Tuning a minibinder against precorrin-3B synthase

A phenylalanine sits on a strand of precorrin-3B synthase, offering an oily ring in a site otherwise rich in arginines. This Actinomycetes protein was the target for a 63-residue minibinder that met the site with two helices.

The target sequence, which may be one domain of the protein: MGQLSFFSAEARQPCVGDLAGLLCGPGRALGFARGRAARVSVGVDGRARAAAVVAALAERGVQARADLDEDGSVQVTTAFRTDLAGLAAQWLDGHRKIVPADLTLDGGALRLWALASGRWVESGYFLGLDPEAPDTHEALRKALATSGLPSTLLTEKAGGPALRVVGRRRLERLAELVGRAPRGVADRTWPAA

The starting binder: PSEKAREEIAELRDLQEELRALHRRERAEAIGEGASEAQLADAYREFLEIMQKVADEIESLRQ

A model of the two together, with the target as the first chain:
């Protein structure tokens, strides 16, 4: 039992920059109006997870809608907003998703990453990656390691690409950084020590 | 137009208000920093081009 980390989601004010966590996973940014506005969207499993994502976006001042997709997933989409333009500019080169060179994964971003695409597989916690942006995967593995969470990059199969975090110490750090599970999120989908 | 299209149009009109406010702020800052008449005219032309892109999207949703 330690004090909360300075970088924990519970120790910091929610902010729009936290949405970078959605882009670490399969979320997408789309620029509009010559880059003066942008929106973010992400597909998630089930209505409960989608509602939690919408609530987390609202905590950050970002309104979003949830729409059921044909494959049973739920698409969460923000409006086009001027305050997302900077995030999109950092994460896009043209239409291609890139990882910003100065990316720092703090608890706010990790919380949204886990919320949108985190899951347990046996004793490991998987953070989902974007299969449409394979060039981002190694950079994200490195950024996660810099945050104190060394992980294994898993490519292809069983649920898509992911970074796998294992080990009691690392899982305790991840749980500390992302904070308590949001209301309505199943215990089996949230990091725990 | 469909209910989804009407919601998207409303969101784009809100974006137009955000863009107007942003332009006013940027113009005031540029004047305070000594921007020339040519610089202000260029910024306004760019602003109008941006507003037209939003208007075009609204029109496409009305069809």
């Amino acid at each position: 039992m330690g004090q909360l980390s300075f970088f924990s989601a519970e120790a910091r004010q929610p902010c729009v920059g936290d949405l970078a966590g959605l882009l670490c996973g399969p979320g997408r940014a789309l620029g509009f109006a010559r880059g003066r506005a942008a929106r973010v969207s992400v597909g998630v499993d089930g209505r409960a997870r989608a509602a939690a994502v919408v609530a987390a976006l609202a905590e950050r001042g970002v309104q979003a809608r949830a729409d059921l997709d044909e494959d049973g997933s739920v698409q969460v989409t923000t409006a086009f907003r001027t305050d997302l333009a900077g995030l999109a500019a950092q994460w896009l080169d043209g239409h291609r998703k890139i990882v910003p060179a100065d990316l720092t994964l703090d608890g706010g971003a990790l919380r949204l990453w886990a919320l949108a695409s985190g899951r347990w597989v046996e004793s490991g916690y998987f953070l989902g990656l974007d299969p449409e942006a394979p060039d981002t995967h190694e950079a994200l593995r490195k950024a996660l390691a810099t945050s104190g969470l060394p992980s294994t990059l898993l490519t292809e199969k069983a649920g898509g690409p992911a970074l796998r975090v294992v080990g009691r110490r690392r899982l305790e750090r991840l749980a500390e950084l992302v904070g308590r599970a949001p209301r309505g999120v199943a215990d089996r989908t949230w990091p725990a020590a | 137009p469909s209910e989804k299209a009407r919601e998207e149009i409303a969101e784009l009109r809100d974006l137009q208000e955000e863009l107007r406010a942003l332009h006013r702020r940027e113009r005031a800052e540029a004047i305070g920093e000594g921007a020339s008449e040519a610089q202000l005219a260029d910024a306004y032309r760019e602003f109008l081009e941006i507003m037209q892109k939003v208007a075009d999207e609204i029109e496409s949703l009305r069809q």

The phenylalanine is F32, and at the start the binder's L15, V54 and E57 gathered around it. Binder glutamates paired with the target's R34, R36 and R65, while helix 1 also reached the target's T82. Each step made one edit to the incumbent, the best design up to that point. All structures and effects on binding here were computed, judged from a modelled interface and never measured.

Step 1. E8R reversed the charge of a helix 1 glutamate that only grazed the target's R65. The variant was predicted to bind far worse, and it could not be placed on the target with confidence. A likely reason was repulsion between the new arginine and the target arginines nearby.

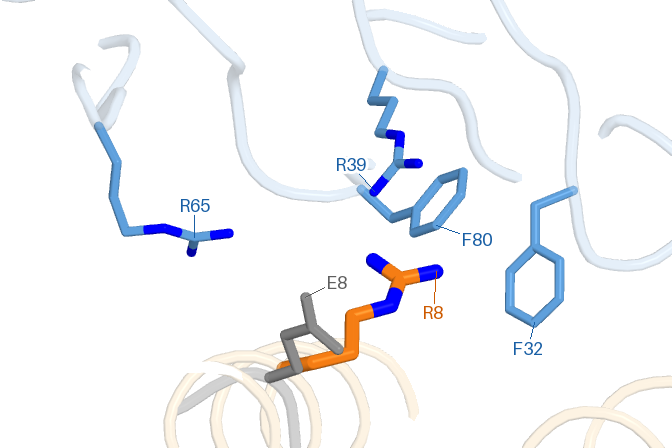
E8R laid onto the earlier pose near target R39 and R65, with the old side chain in gray, the new one in orange and target residues in blue. In every panel, a dashed line is a polar contact in that particular model; the discussion ignores those that don't recur across predictions.

Step 2. V54F enlarged a helix 2 valine that rested against the target's F32. This was predicted to destabilize the complex severely, and no reliable pose emerged. Aromatic rings can stack well, but a space suited to valine probably had no room for one.

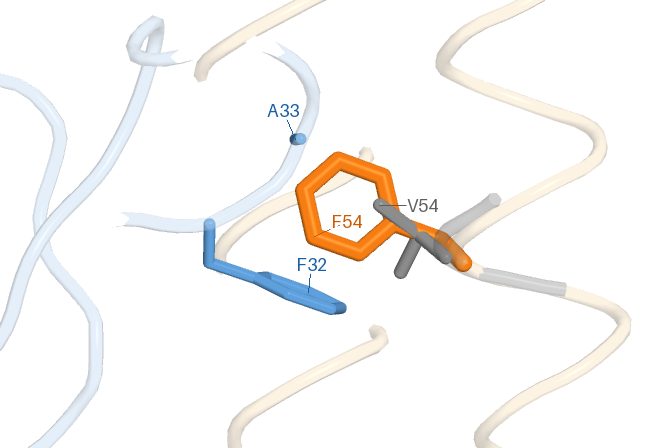
V54F laid onto the earlier pose, beside target F32 and A33.

Step 3. On helix 1, E11Y replaced a glutamate that formed a salt bridge with the target's R65 and leaned on its A79. The result was a far poorer predicted binder. With no trustworthy pose, the cause remained uncertain, though the tyrosine ring may have been too bulky to fit beside the A79 loop.

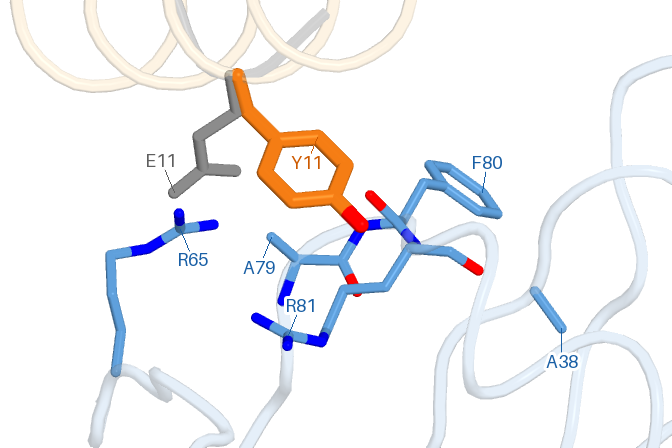
E11Y overlaid on the earlier pose, with target R65, A79 and F80.

Step 4. E18Q turned an acid into an amide where helix 1 touched the target's T82 and hydrogen-bonded to both its side chain and its backbone. The variant was predicted to bind far better and became the incumbent. Glutamine kept the same hydrogen bond partners. It probably gained by being neutral, since an amide costs less to pull out of water than a carboxylate and can donate hydrogen bonds as well as accept them.

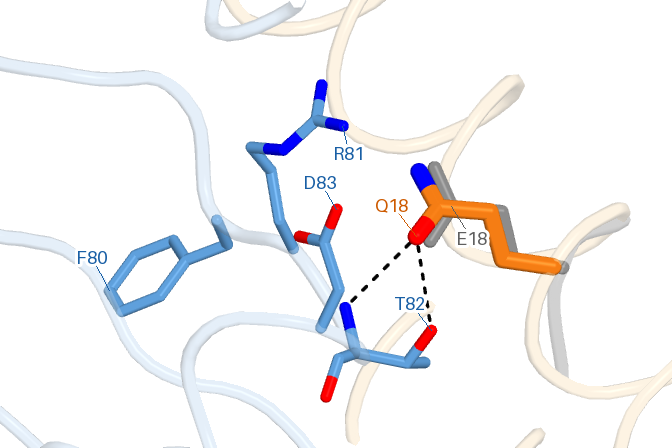
E18Q with target T82 and its neighbors F80, R81 and D83.

Step 5. E49L put leucine in place of a helix 2 glutamate that lay against the target's R34 in a salt bridge. Predicted binding was about the same, so the incumbent stayed. Leucine found no consistent contact, but the binder's K53 no longer held its positive charge close to R34. Losing an attraction and a repulsion together may have evened out.

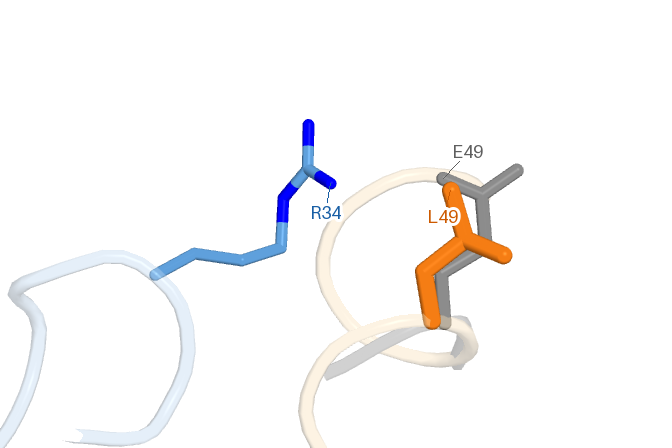
E49L beside target R34.

Step 6. E7R swapped in arginine for a helix 1 glutamate that just brushed the target's R65. The edit was predicted to be harmless but no improvement, and it was not kept. The new arginine formed a salt bridge with the target's D67 while approaching the like charge of R65, effects that plausibly cancelled.

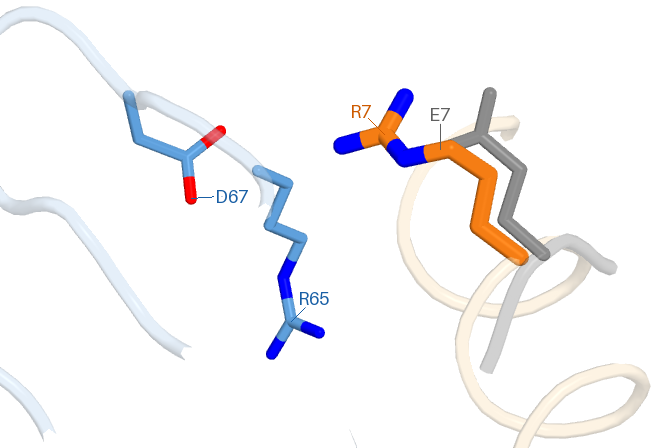
E7R with target R65 and D67.

Step 7. Q18H placed a ring where the binder's glutamine hydrogen-bonded to the side chain and backbone of target T82. It was predicted to be very harmful. Histidine made only glancing contact with T82, suggesting that this shorter, stiffer side chain could not bring its polar atoms to the same spots.

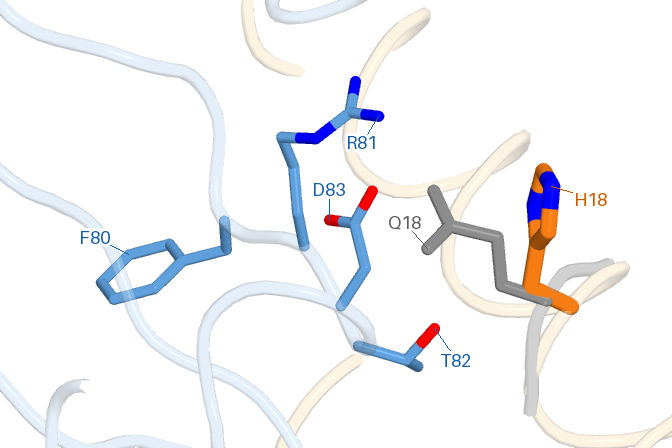
Q18H near target residues F80 through D83.

Step 8. Q18M exchanged the same glutamine, with its hydrogen bonds to T82, for a flexible side chain of similar length. This variant was predicted to bind much worse. Methionine merely skimmed the target's F80, R81 and T82, and the binder's I50 lost contact with target R36. Length was apparently of little use without the amide.

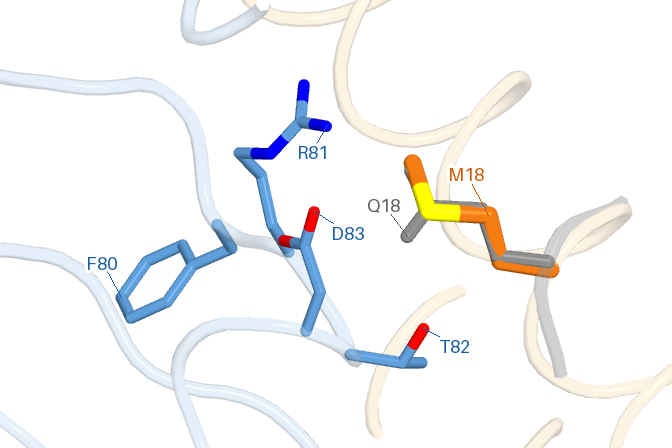
Q18M with target F80, R81, T82 and D83.

Step 9. L12R added a charge at a helix 1 leucine on the fringe of the target's F32 and F80. The outcome was a poorer predicted binder. The arginine ended up near the target's R39, while the binder's L15 and K53 lost their packing against target R81 and R34, respectively. Repulsion from R39 may have loosened the fit more widely.

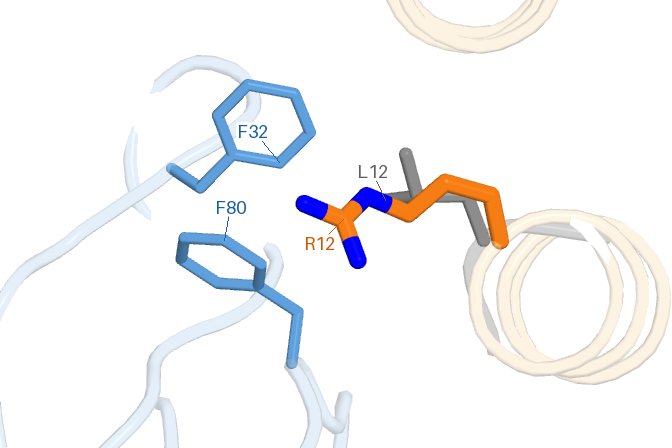
L12R beside target F32 and F80.

Step 10. E8D shortened the binder's E8, which in the incumbent now formed a salt bridge with the target's R65. Predicted binding hardly moved, and glutamate stayed. Aspartate preserved the bridge, and the binder's E7 also paired with R65. Set beside step 1, this suggested that charge mattered more than length at position 8.

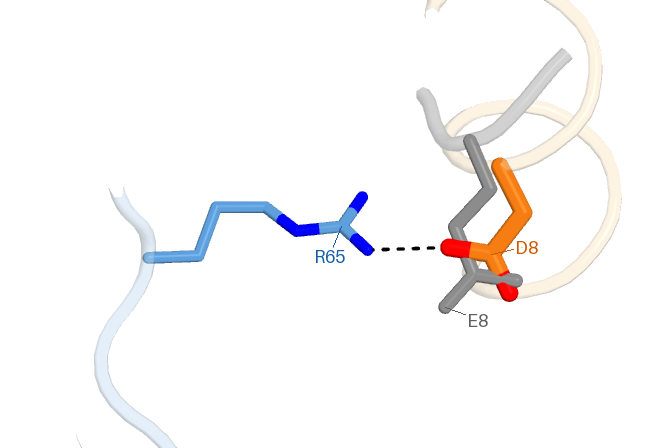
E8D next to target R65.

Step 11. I50A trimmed a helix 2 isoleucine that contacted the target's A33, R34 and R36. The edit was predicted to stabilize the complex and was carried forward with E18Q. Alanine touched only A33, and the binder's K53 now settled against A33 too. The smaller side chain may have let helix 2 sit more comfortably against this loop, despite touching less of it directly.

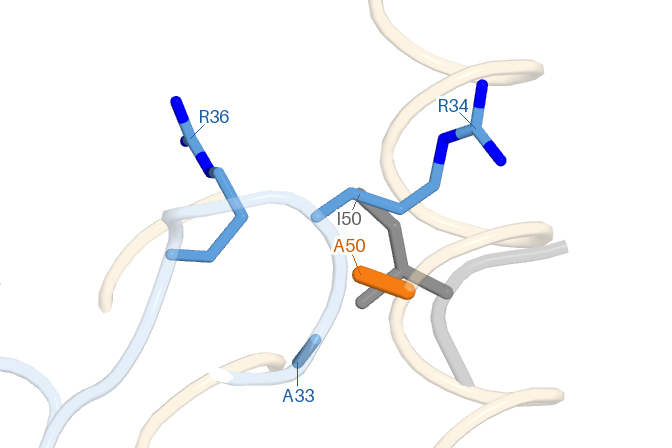
I50A with target A33, R34 and R36.

Step 12. L15R changed a helix 1 leucine nestled among the target's F32, A37, F80 and R81. Binding was predicted to be far worse, with no dependable pose. The edit presumably forced a long, charged group into a largely nonpolar hollow bordered by positive charges.

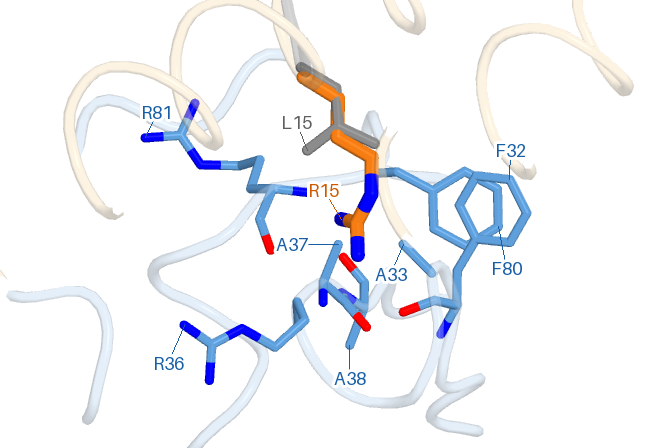
L15R laid onto the earlier pose, among target F32, A37, F80 and R81.

Step 13. E57F offered an aromatic ring where a helix 2 glutamate lay against the target's F32. The change was predicted to be neutral and was left behind. Phenylalanine also contacted F32, while the binder's K53 came away from target R34. Any benefit from the ring may have been small or offset by that loss.

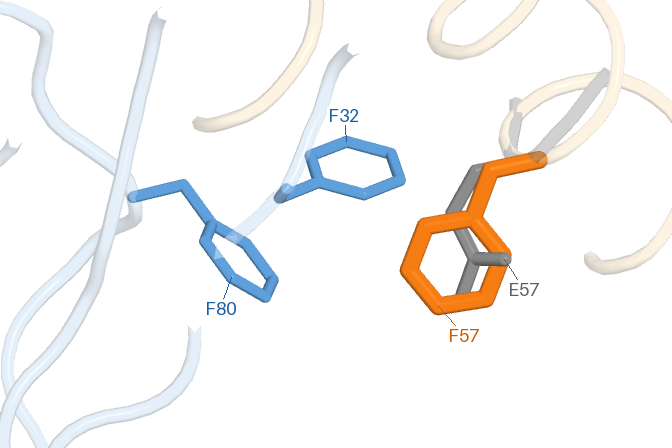
E57F near target F32 and F80.

Step 14. E49Y returned to the binder glutamate that packed against the target's R34 and paired with its charge. Tyrosine was predicted to destabilize the complex greatly. The binder shifted, bringing Y49 onto the target's L30, and its A50, K53 and E57 lost their respective contacts with target A33, R34 and F32. The large ring seemed to find its new partner at the expense of the existing helix 2 interface.

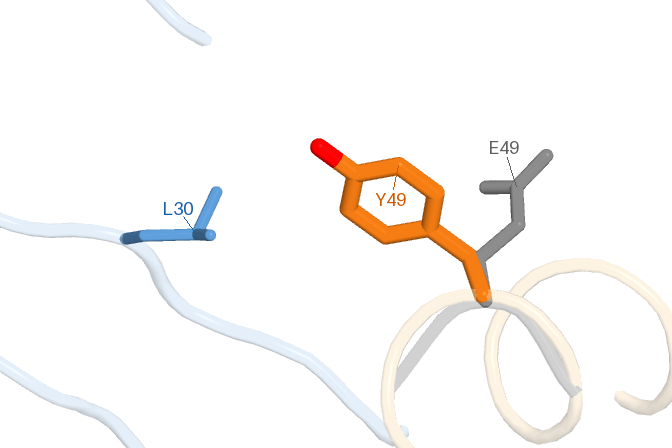
E49Y with target L30, the old binder laid onto the new pose.

Step 15. E49L again replaced the glutamate bridged to target R34, now in a binder carrying I50A. This time it was predicted to be helpful, and it entered the incumbent. Leucine lay against R34, the binder's E46 took over the salt bridge, and K53 stopped packing there. Arginine has a nonpolar stem and a charged tip, which different partners can serve. The contrast with step 5 suggested that alanine at position 50 made this arrangement possible.

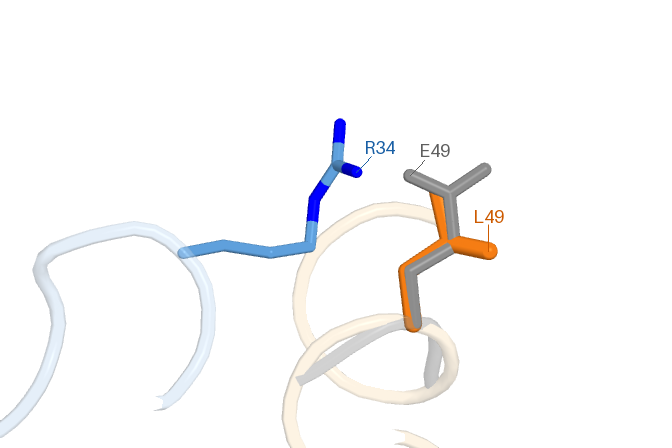
E49L and target R34.

Step 16. Q18T tried a short polar residue in place of the glutamine hydrogen-bonded to target T82. It gave a much poorer predicted binder. Threonine touched T82 without the hydrogen bonds, probably for lack of reach. The binder's L12 and A50 gained contacts with target F32 and R34, but its E11 left target A79, and its L15 left F80 and R81.

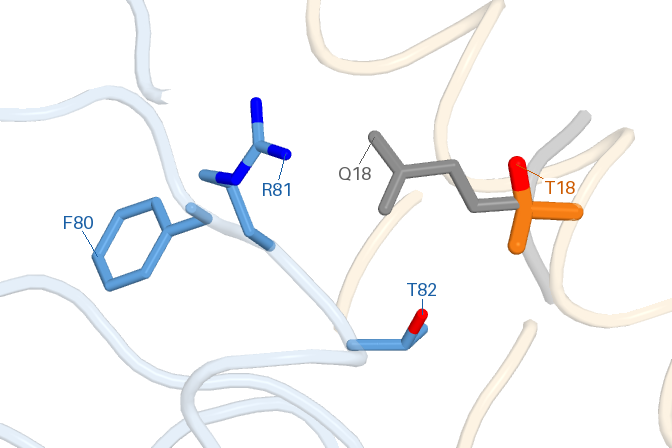
Q18T beside target F80, R81 and T82.

Step 17. E46P substituted proline for the helix 2 glutamate now paired with the target's R34. The variant was predicted to bind far worse. Proline lost the salt bridge and only grazed target R36. Because it lacks a backbone NH, it may also have disturbed the helix, and this edit could not separate the two effects.

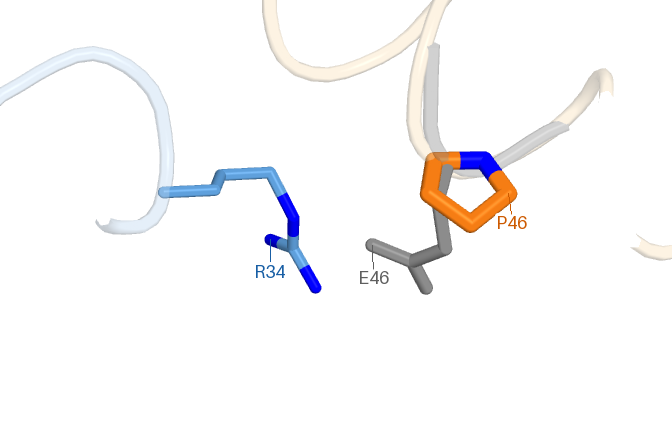
E46P near target R34.

Step 18. E11N put a small amide where the binder's glutamate bridged to target R65 and touched A79. It was predicted to bind better and became the incumbent. Asparagine kept the A79 contact. Around R65 the binder's partners changed: E8 also gave up its bridge, E7 formed one, and K4 packed alongside. Position 11 therefore did not seem to need a charge, which pointed to size as the trouble with tyrosine in step 3.

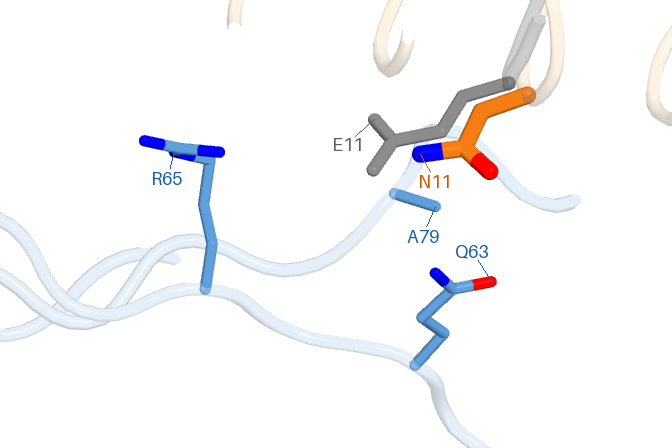
E11N with target Q63, R65 and A79.

The best design of the series carried E11N+E18Q+E49L+I50A. It was predicted to bind far better than the start, with a confidently modelled interface.

Its sequence: PSEKAREEIANLRDLQEQLRALHRRERAEAIGEGASEAQLADAYREFLLAMQKVADEIESLRQ

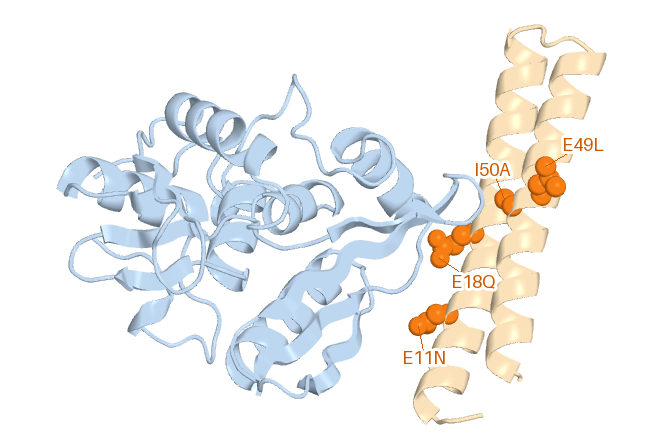
The whole final complex, with the target in pale blue, the binder in pale orange and the side chains that differ from the start as orange spheres.

Overall, the predictions favored a snug nonpolar center. Binder L15 sat among target F32, A37, F80 and R81, with L12 and V54 also against F32. Beside that center, position 18 did best with glutamine, whose neutral amide reached the side chain and backbone of target T82. Glutamate, histidine, methionine and threonine all fell far short. Against the target's loops, compact residues were preferred: asparagine at 11 by A79, and alanine at 50 by A33. With that alanine present, leucine at 49 suited target R34.

Around the rim, the predictions favored acids facing the target's arginines. Binder E7 paired with R65, E8 with R39, E46 with R34, and the untested E26 with R36. Positions 7 and 57 tolerated the replacements tried. The choices to avoid were arginine at 8, 12 or 15, large aromatic rings at 11, 49 or 54, and proline at 46.